# Reviewing nanobody substitutions against a Planktothrix DUF4384 protein

This site on a DUF4384 domain-containing protein from Planktothrix agardhii mixes acidic and nonpolar side chains across several strands, beside a loop rich in proline and tyrosine. A binder has to cover the greasy surface without stranding the polar groups around it.

Target sequence: MILITVTQNIFTRFNFKTLNSMTHPQLWNELKTKTTAKNKMGVVLAGNVGHLGMRHKTPNLYLDTVPINSDIWLKINLEQPGHLILLEREPSGVMCCICPSEYAPQFQVKPGETTLPQYPPSPYPVFTATEEGQEQMLAVITPDKPSLHWLEKSQQEALELDHQHLYELLTYVEGRSDSQVFYTEYQVVDVLKTV

Starting nanobody (VHH): QVQLVESGGGVVQPGRSLRLSCAASGFTFSGHLMGWYRQAPGKQRELVASIYEPAGLTYYADSVKGRFTISRDNSKNTMYLQMNSLKPEDTAVYYCAKIQNTLRGDEVLVWGQGTQVTVSS

Co-folded model of the target and the binder:
């Protein structure tokens, strides 16, 4: 019993010390290394039925590039029901939680395709891509509701993530074997500059 | 210059109707997310209704659903708020707004000057 206890304590101490010493960007990159599946998440241009008839584009392709000031939808595909925490890293390096948020308050999601913003109840049906550069997104999906106290605050407003938020999330993910992590990125470009 | 000019406010009795107008200049109304906010005395501004023109999608706050209707006329570059069955609780300054809903959050890029709506007997 004593040997087992010492082994457990050493392993736990090493993991937490390593994560706690990481910077804000390093914690992001560490979470990205936990990616469990490809092509489960991405962005599309927000489509409407532009002409007569009921037509929605059913894109099987996520965009690598969107023009600046484009209206977009985020698409996340789950095979199993779960709780979705969706993070975004702006070209500036600022990181935000966009699910749960005021635009996506329901983070318990069904299997199949989920679209953000959640309209309704979001007052807005689209996001607009306004910052030129690389956008990055990480989804963490768990079967049970995450025990992260900051999720309640995030449901009321978009939460800008600091080191402690990311440290707690990554520690939570590392303490489980049932998390799924999805990653996507895209470039926001000013097409007028490229001409 | 991007500008929004509201009109149509006034004093009315409960149960009556008003129609607010918002004329946009300096940008094409189509292709943008627009909304009506209101601010009652001593309260924060609140979103009342929004319209996303490319898809004709609309949103209404619970307090106004079924009574207010947001619409647009692209030929006049104008947005409207039809307010029916007005209540004293609807008394506020009403603002037209051009909105951008970014991944970090929404922001109002342009506010109108506001138009007073007073509902009293």

All structures and binding outcomes here are computed predictions, with no experimental measurement behind them. Residues are numbered sequentially along each chain, not by an antibody scheme. Each mutant is made from, and compared with, the parent sequence, meaning the best design so far.

## S50M + Y52T

With S50M + Y52T in CDR2, the nanobody is predicted to bind far worse. In the parent sequence, Ser50 hydrogen-bonds to the backbone of target Pro123, while Tyr52 hydrogen-bonds to target Asp71 and lies against Pro125 and Val126. The mutant cannot be placed reliably. Methionine lacks serine's hydroxyl and threonine lacks tyrosine's reach, so either could be responsible.

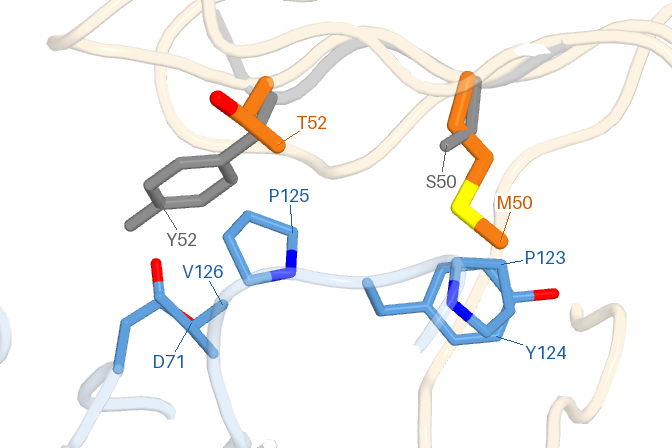
Y52T and S50M overlaid on the parent pose near target Asp71 and Pro123 through Val126, with old side chains gray, new ones orange and target residues blue. Only one of the repeated predictions is pictured each time, with dashes for its possible hydrogen bonds; some don't hold up in repeat predictions, and the text doesn't count them.

## Y59R + T102S

Y59R + T102S is computed to be strongly unfavorable. Binder Tyr59 in CDR2 ordinarily rests on target Tyr119, Ser122 and Pro123, and binder Thr102 in CDR3 meets target Thr130. No dependable complex emerges, though trading a ring for a flexible charge plausibly suits the proline-rich loop poorly.

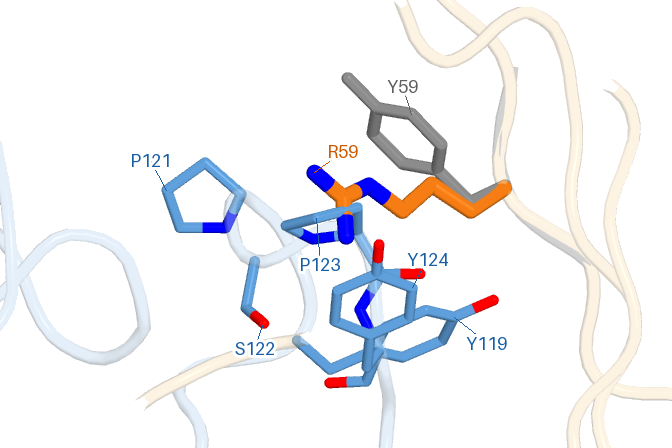
Y59R superimposed on the parent pose, beside target Tyr119, Ser122 and Pro123.

## Y52F + D106G

The Y52F + D106G mutant is a poorer predicted binder. Its Phe52 still touches target Asp71 and Val126 but cannot form the hydrogen bond. In CDR3, Gly106 keeps a backbone hydrogen bond to target Tyr103 while giving up aspartate's side-chain bonds to Tyr103 and Tyr124. Both polar losses may contribute.

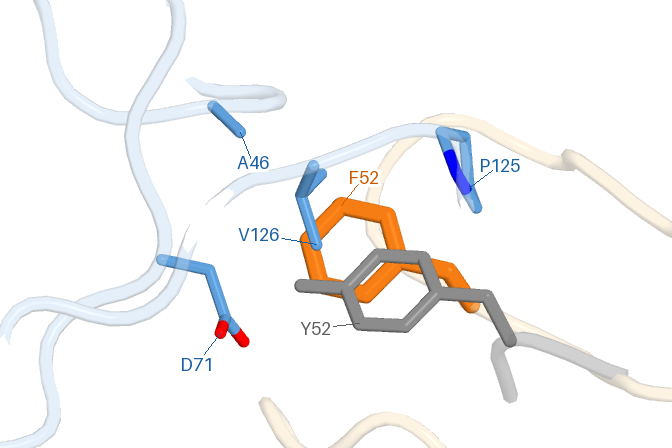
Y52F among target Ala46, Asp71, Pro125 and Val126.

## Y52V + G105M

Y52V + G105M is expected to hurt binding greatly, and its binding geometry is uncertain. Valine is probably too short to reach target Asp71 as tyrosine does. Methionine also adds bulk in CDR3, where Gly105 only grazes target Tyr103.

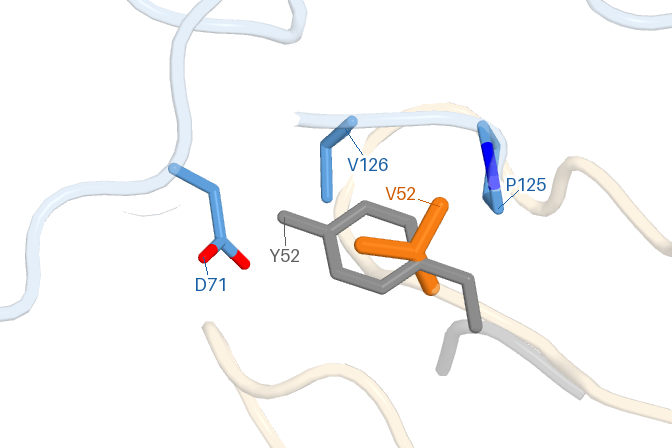
Y52V with target Asp71, Pro125 and Val126.

## A55T + R104L

A55T + R104L is expected to give a much weaker binder. Ala55 in CDR2 has no consistent target partner, whereas Arg104 in CDR3 forms a salt bridge with target Glu90. The mutant has no trustworthy placement, but removing the positive charge beside that acid is the likelier cause.

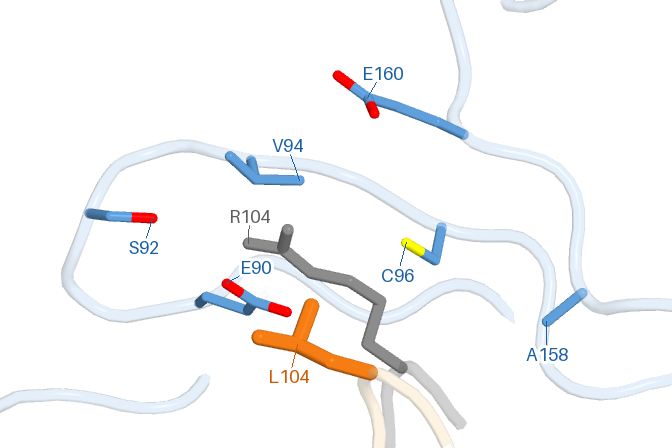
R104L near target Glu90, Val94, Cys96 and Glu160.

## L57V + R104N

The L57V + R104N mutant is predicted to bind far worse, with no settled arrangement on the target. Neutral asparagine cannot replace the salt bridge to target Glu90. Valine also shortens a CDR2 side chain that leans on target Tyr119 and Pro125, so charge may be only part of the explanation.

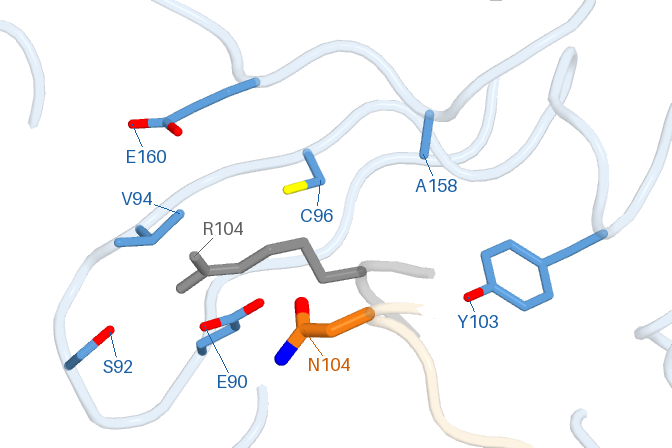
R104N with target Glu90, Cys96, Tyr103 and Glu160.

## P54K + N101W

P54K + N101W is computed to be highly unfavorable. Pro54 in CDR2 merely brushes target Asn48. Asn101 in CDR3 nestles among target Tyr103, Tyr124 and Phe127 and hydrogen-bonds to the backbones of Val126 and Thr128. Tryptophan may be too large there, although no reliable structure is available to show it.

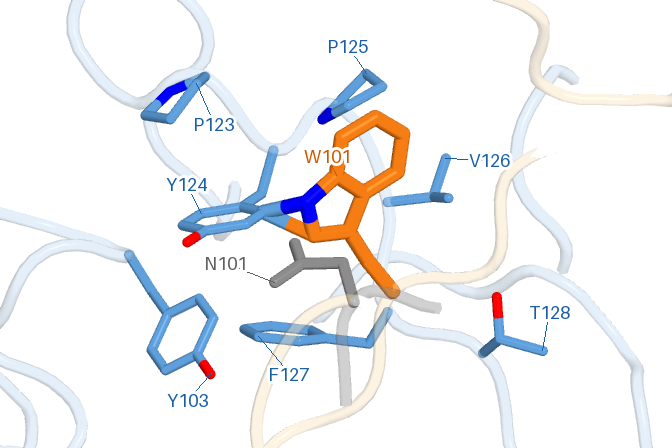
N101W amid target Tyr103, Tyr124, Val126, Phe127 and Thr128.

## Y59H + L103D

Y59H + L103D makes a far poorer predicted binder that cannot be positioned with confidence. Binder Leu103 in CDR3 normally sits against target Ile98, Phe127, Met137 and Glu88. Aspartate would bring a negative charge into largely nonpolar surroundings beside another acid. Histidine at binder position 59 may add to the cost.

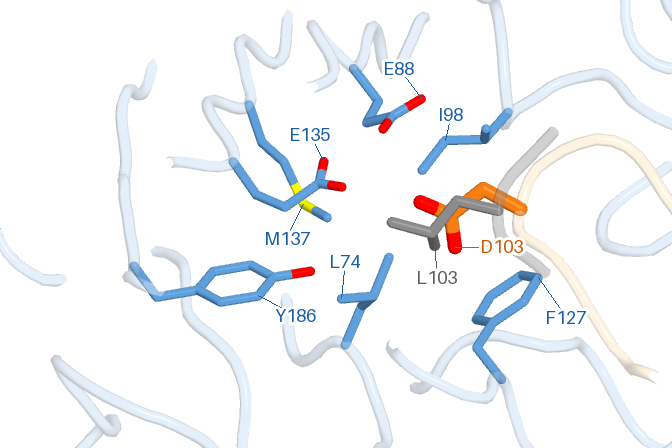
L103D laid over the parent pose, near target Glu88, Ile98, Phe127 and Met137.

## N101Y + L103D

Together, N101Y + L103D are expected to hurt severely, and the new contacts are uncertain. A bulky ring replaces asparagine among the target's aromatics, and aspartate again replaces the leucine facing target Ile98 and Met137. Crowding and charge burial are both plausible, and cannot be separated.

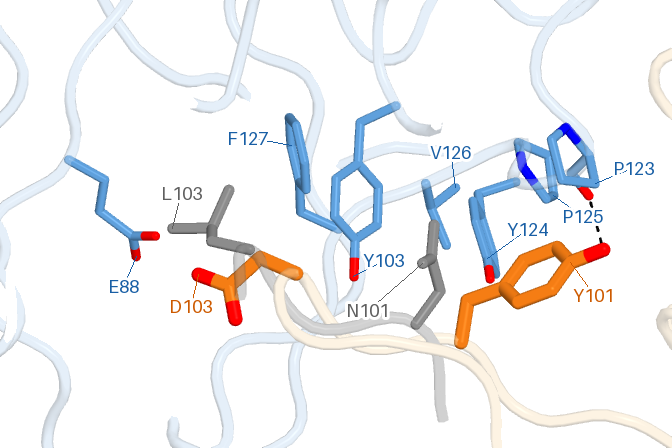
N101Y and L103D with target Glu88, Tyr103, Tyr124 and Phe127.

## P54Y + D106M

With P54Y + D106M, the nanobody is predicted to bind much worse. Tyr54 now rests on target Asn48, and Met106 touches target Tyr124, but aspartate's hydrogen bonds to target Tyr103 and Tyr124 disappear. Binder Leu33 also loses contact with target Tyr124. New backbone bonds from binder Thr102 and Gly105 to target Tyr103 apparently do not compensate.

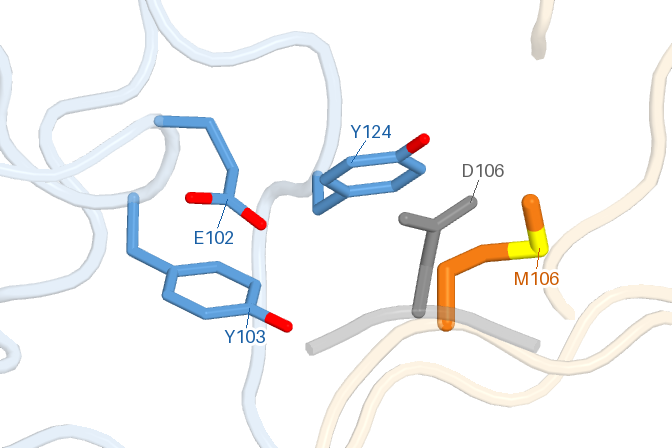
D106M beside target Glu102, Tyr103 and Tyr124.

## E107V + V108L

With E107V + V108L, the nanobody is predicted to bind better, and this mutant becomes the parent sequence. Neither CDR3 position previously holds a steady contact. Now Val107 covers target Tyr103 and Tyr124, and Leu108 reaches target Thr130. Binder Asp106 loses its backbone bond to target Tyr103 but no longer sits near the like charge of Glu102. Added nonpolar contact and less repulsion probably account for the gain.

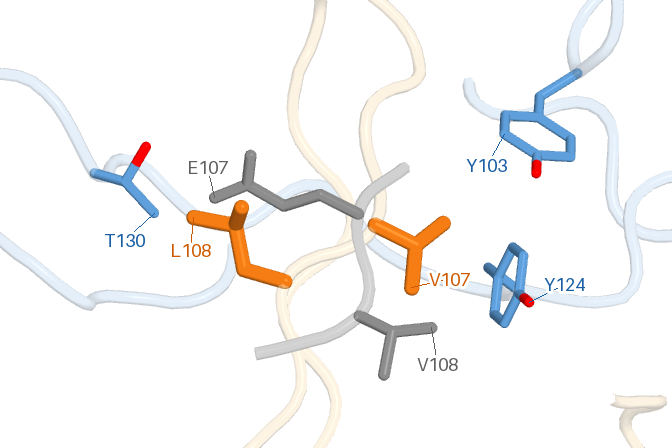
E107V and V108L with target Tyr103, Tyr124 and Thr130.

## Y59F + N101S

Y59F + N101S is computed to be unfavorable. Binder Phe59 stays against target Tyr119 and Pro123, though its backbone bond to Tyr119 is gone. Binder Ser101 keeps the backbone pairing with target Thr128 but loses the Val126 hydrogen bond and the Tyr103 contact. Serine may leave this space underfilled.

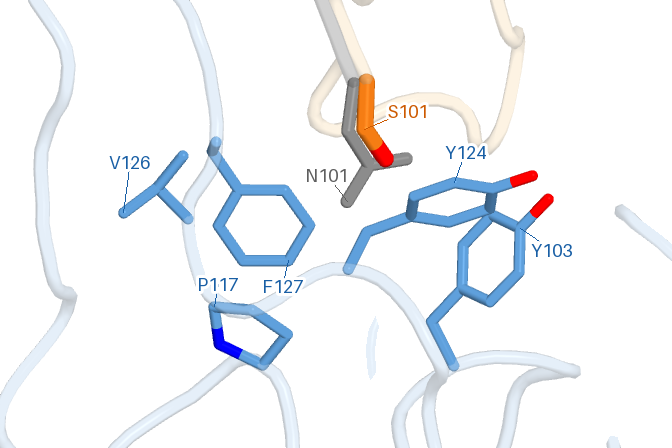
N101S among target Tyr103, Pro117, Tyr124, Val126 and Phe127.

## G31E + V107I

G31E + V107I is expected to help, and both substitutions are carried forward. Position 31 in CDR1 only skims target Asp71 before and after, while Ile107 meets the same target tyrosines as valine. Elsewhere, binder Leu103 gains contact with target Ile98 and binder Tyr59 stops resting on target Tyr119. Isoleucine may fill its space more fully, but the contacts offer no clear explanation.

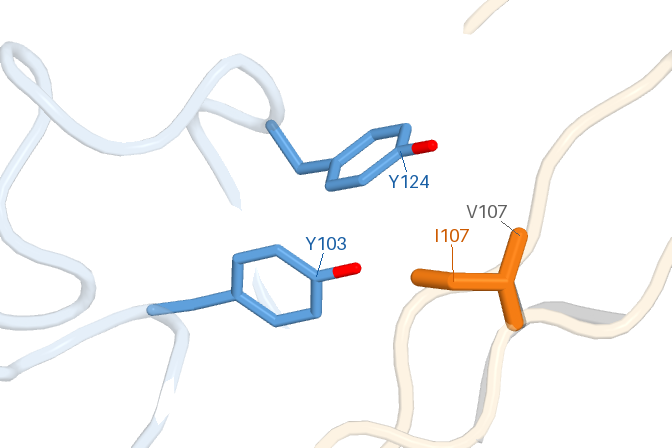
V107I next to target Tyr103 and Tyr124.

## E53D + T102I

The E53D + T102I mutant is expected to be a weaker binder. Neither acid at CDR2 position 53 engages the target steadily. Ile102 presses on target Thr130, which threonine now only brushes, while binder Leu103 loses target Ile98. A small CDR3 shift could be responsible, but other contacts are gained, so the cause is unclear.

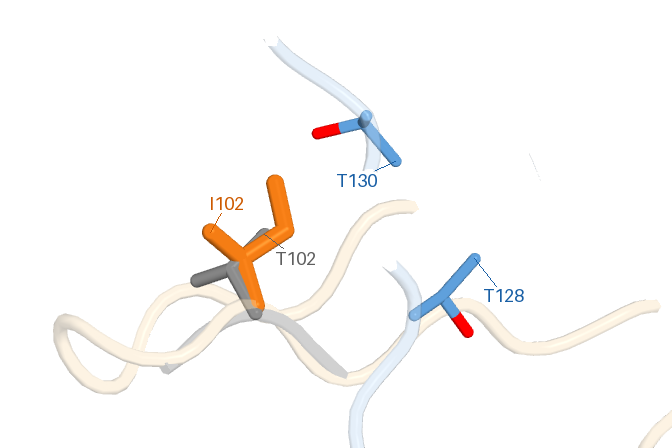
T102I beside target Thr128 and Thr130.

## T102I + R104K

T102I + R104K yields a poorer predicted binder. Ile102 again meets target Thr130. Lys104 touches target Glu90 but lacks arginine's salt bridge and its contact with target Cys96. Arginine's longer reach and broad charged group may matter, although T102I could share the blame.

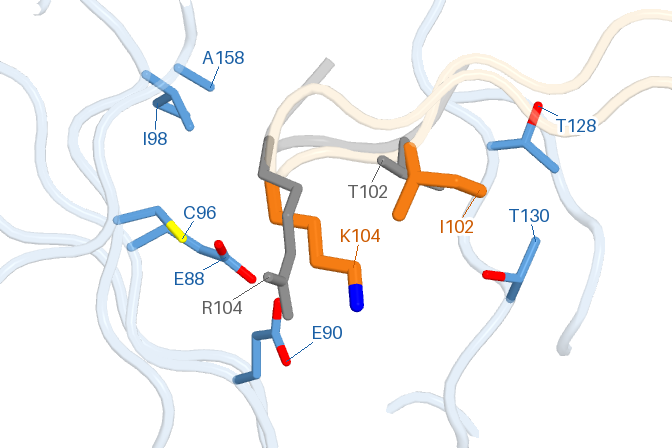
R104K and T102I with target Glu90, Cys96, Thr128 and Thr130.

## F29I + N101L

F29I + N101L is computed to be favorable, and both substitutions are kept. Position 29 in CDR1 has no stable target contact in either form. Leu101 gives up the hydrogen bond to target Val126, retains Tyr124 and the Thr128 backbone pairing, and adds contacts with target Tyr103, Pro117 and Phe127. A medium-sized nonpolar side chain seems to suit this ring-lined pocket, though an indirect effect of F29I remains possible.

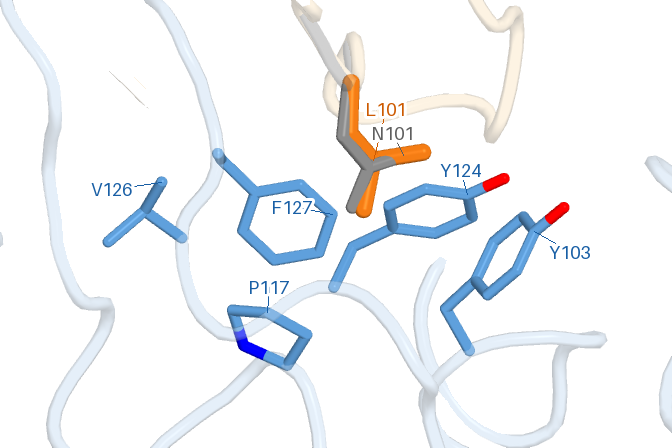
N101L among target Tyr103, Pro117, Tyr124, Val126 and Phe127.

## F29I + G31E + N101L + E107I + V108L

The best design overall carries these substitutions. It is predicted to bind far better than the start, with a confidently modelled interface.

Final sequence: QVQLVESGGGVVQPGRSLRLSCAASGFTISEHLMGWYRQAPGKQRELVASIYEPAGLTYYADSVKGRFTISRDNSKNTMYLQMNSLKPEDTAVYYCAKIQLTLRGDILLVWGQGTQVTVSS

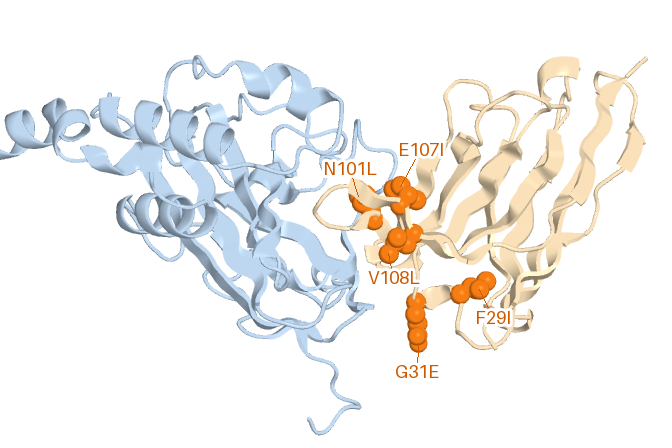
The whole final complex, with the target pale blue, the binder pale orange and side chains that differ from the start as orange spheres.

## What this target wants from a binder

The predictions favor aliphatic CDR3 side chains on the target's nonpolar surface. Binder Leu101 and Ile107 cover target Tyr103 and Tyr124, and binder Leu103 fills the patch formed by target Leu74, Ile98, Phe127 and Met137. Binder Leu33, Tyr37, Leu47 and Ile99 also surround target Tyr124, while binder Leu57 and Tyr59 lie along target Tyr119 and the nearby prolines.

The favored polar anchors are binder Tyr52 hydrogen-bonded to target Asp71, binder Arg104 paired with target Glu90, and the backbone of binder position 101 bonded to target Thr128. Binder Asp106 is prudent to keep, although it is not among the final design's main contacts.

The predictions disfavor mutants with small residues at binder position 52, serine or large aromatics at 101, isoleucine at 102, an acid at 103, or any tested replacement for Tyr59 or Arg104. Because every mutant changes two residues, each single-position preference remains an inference.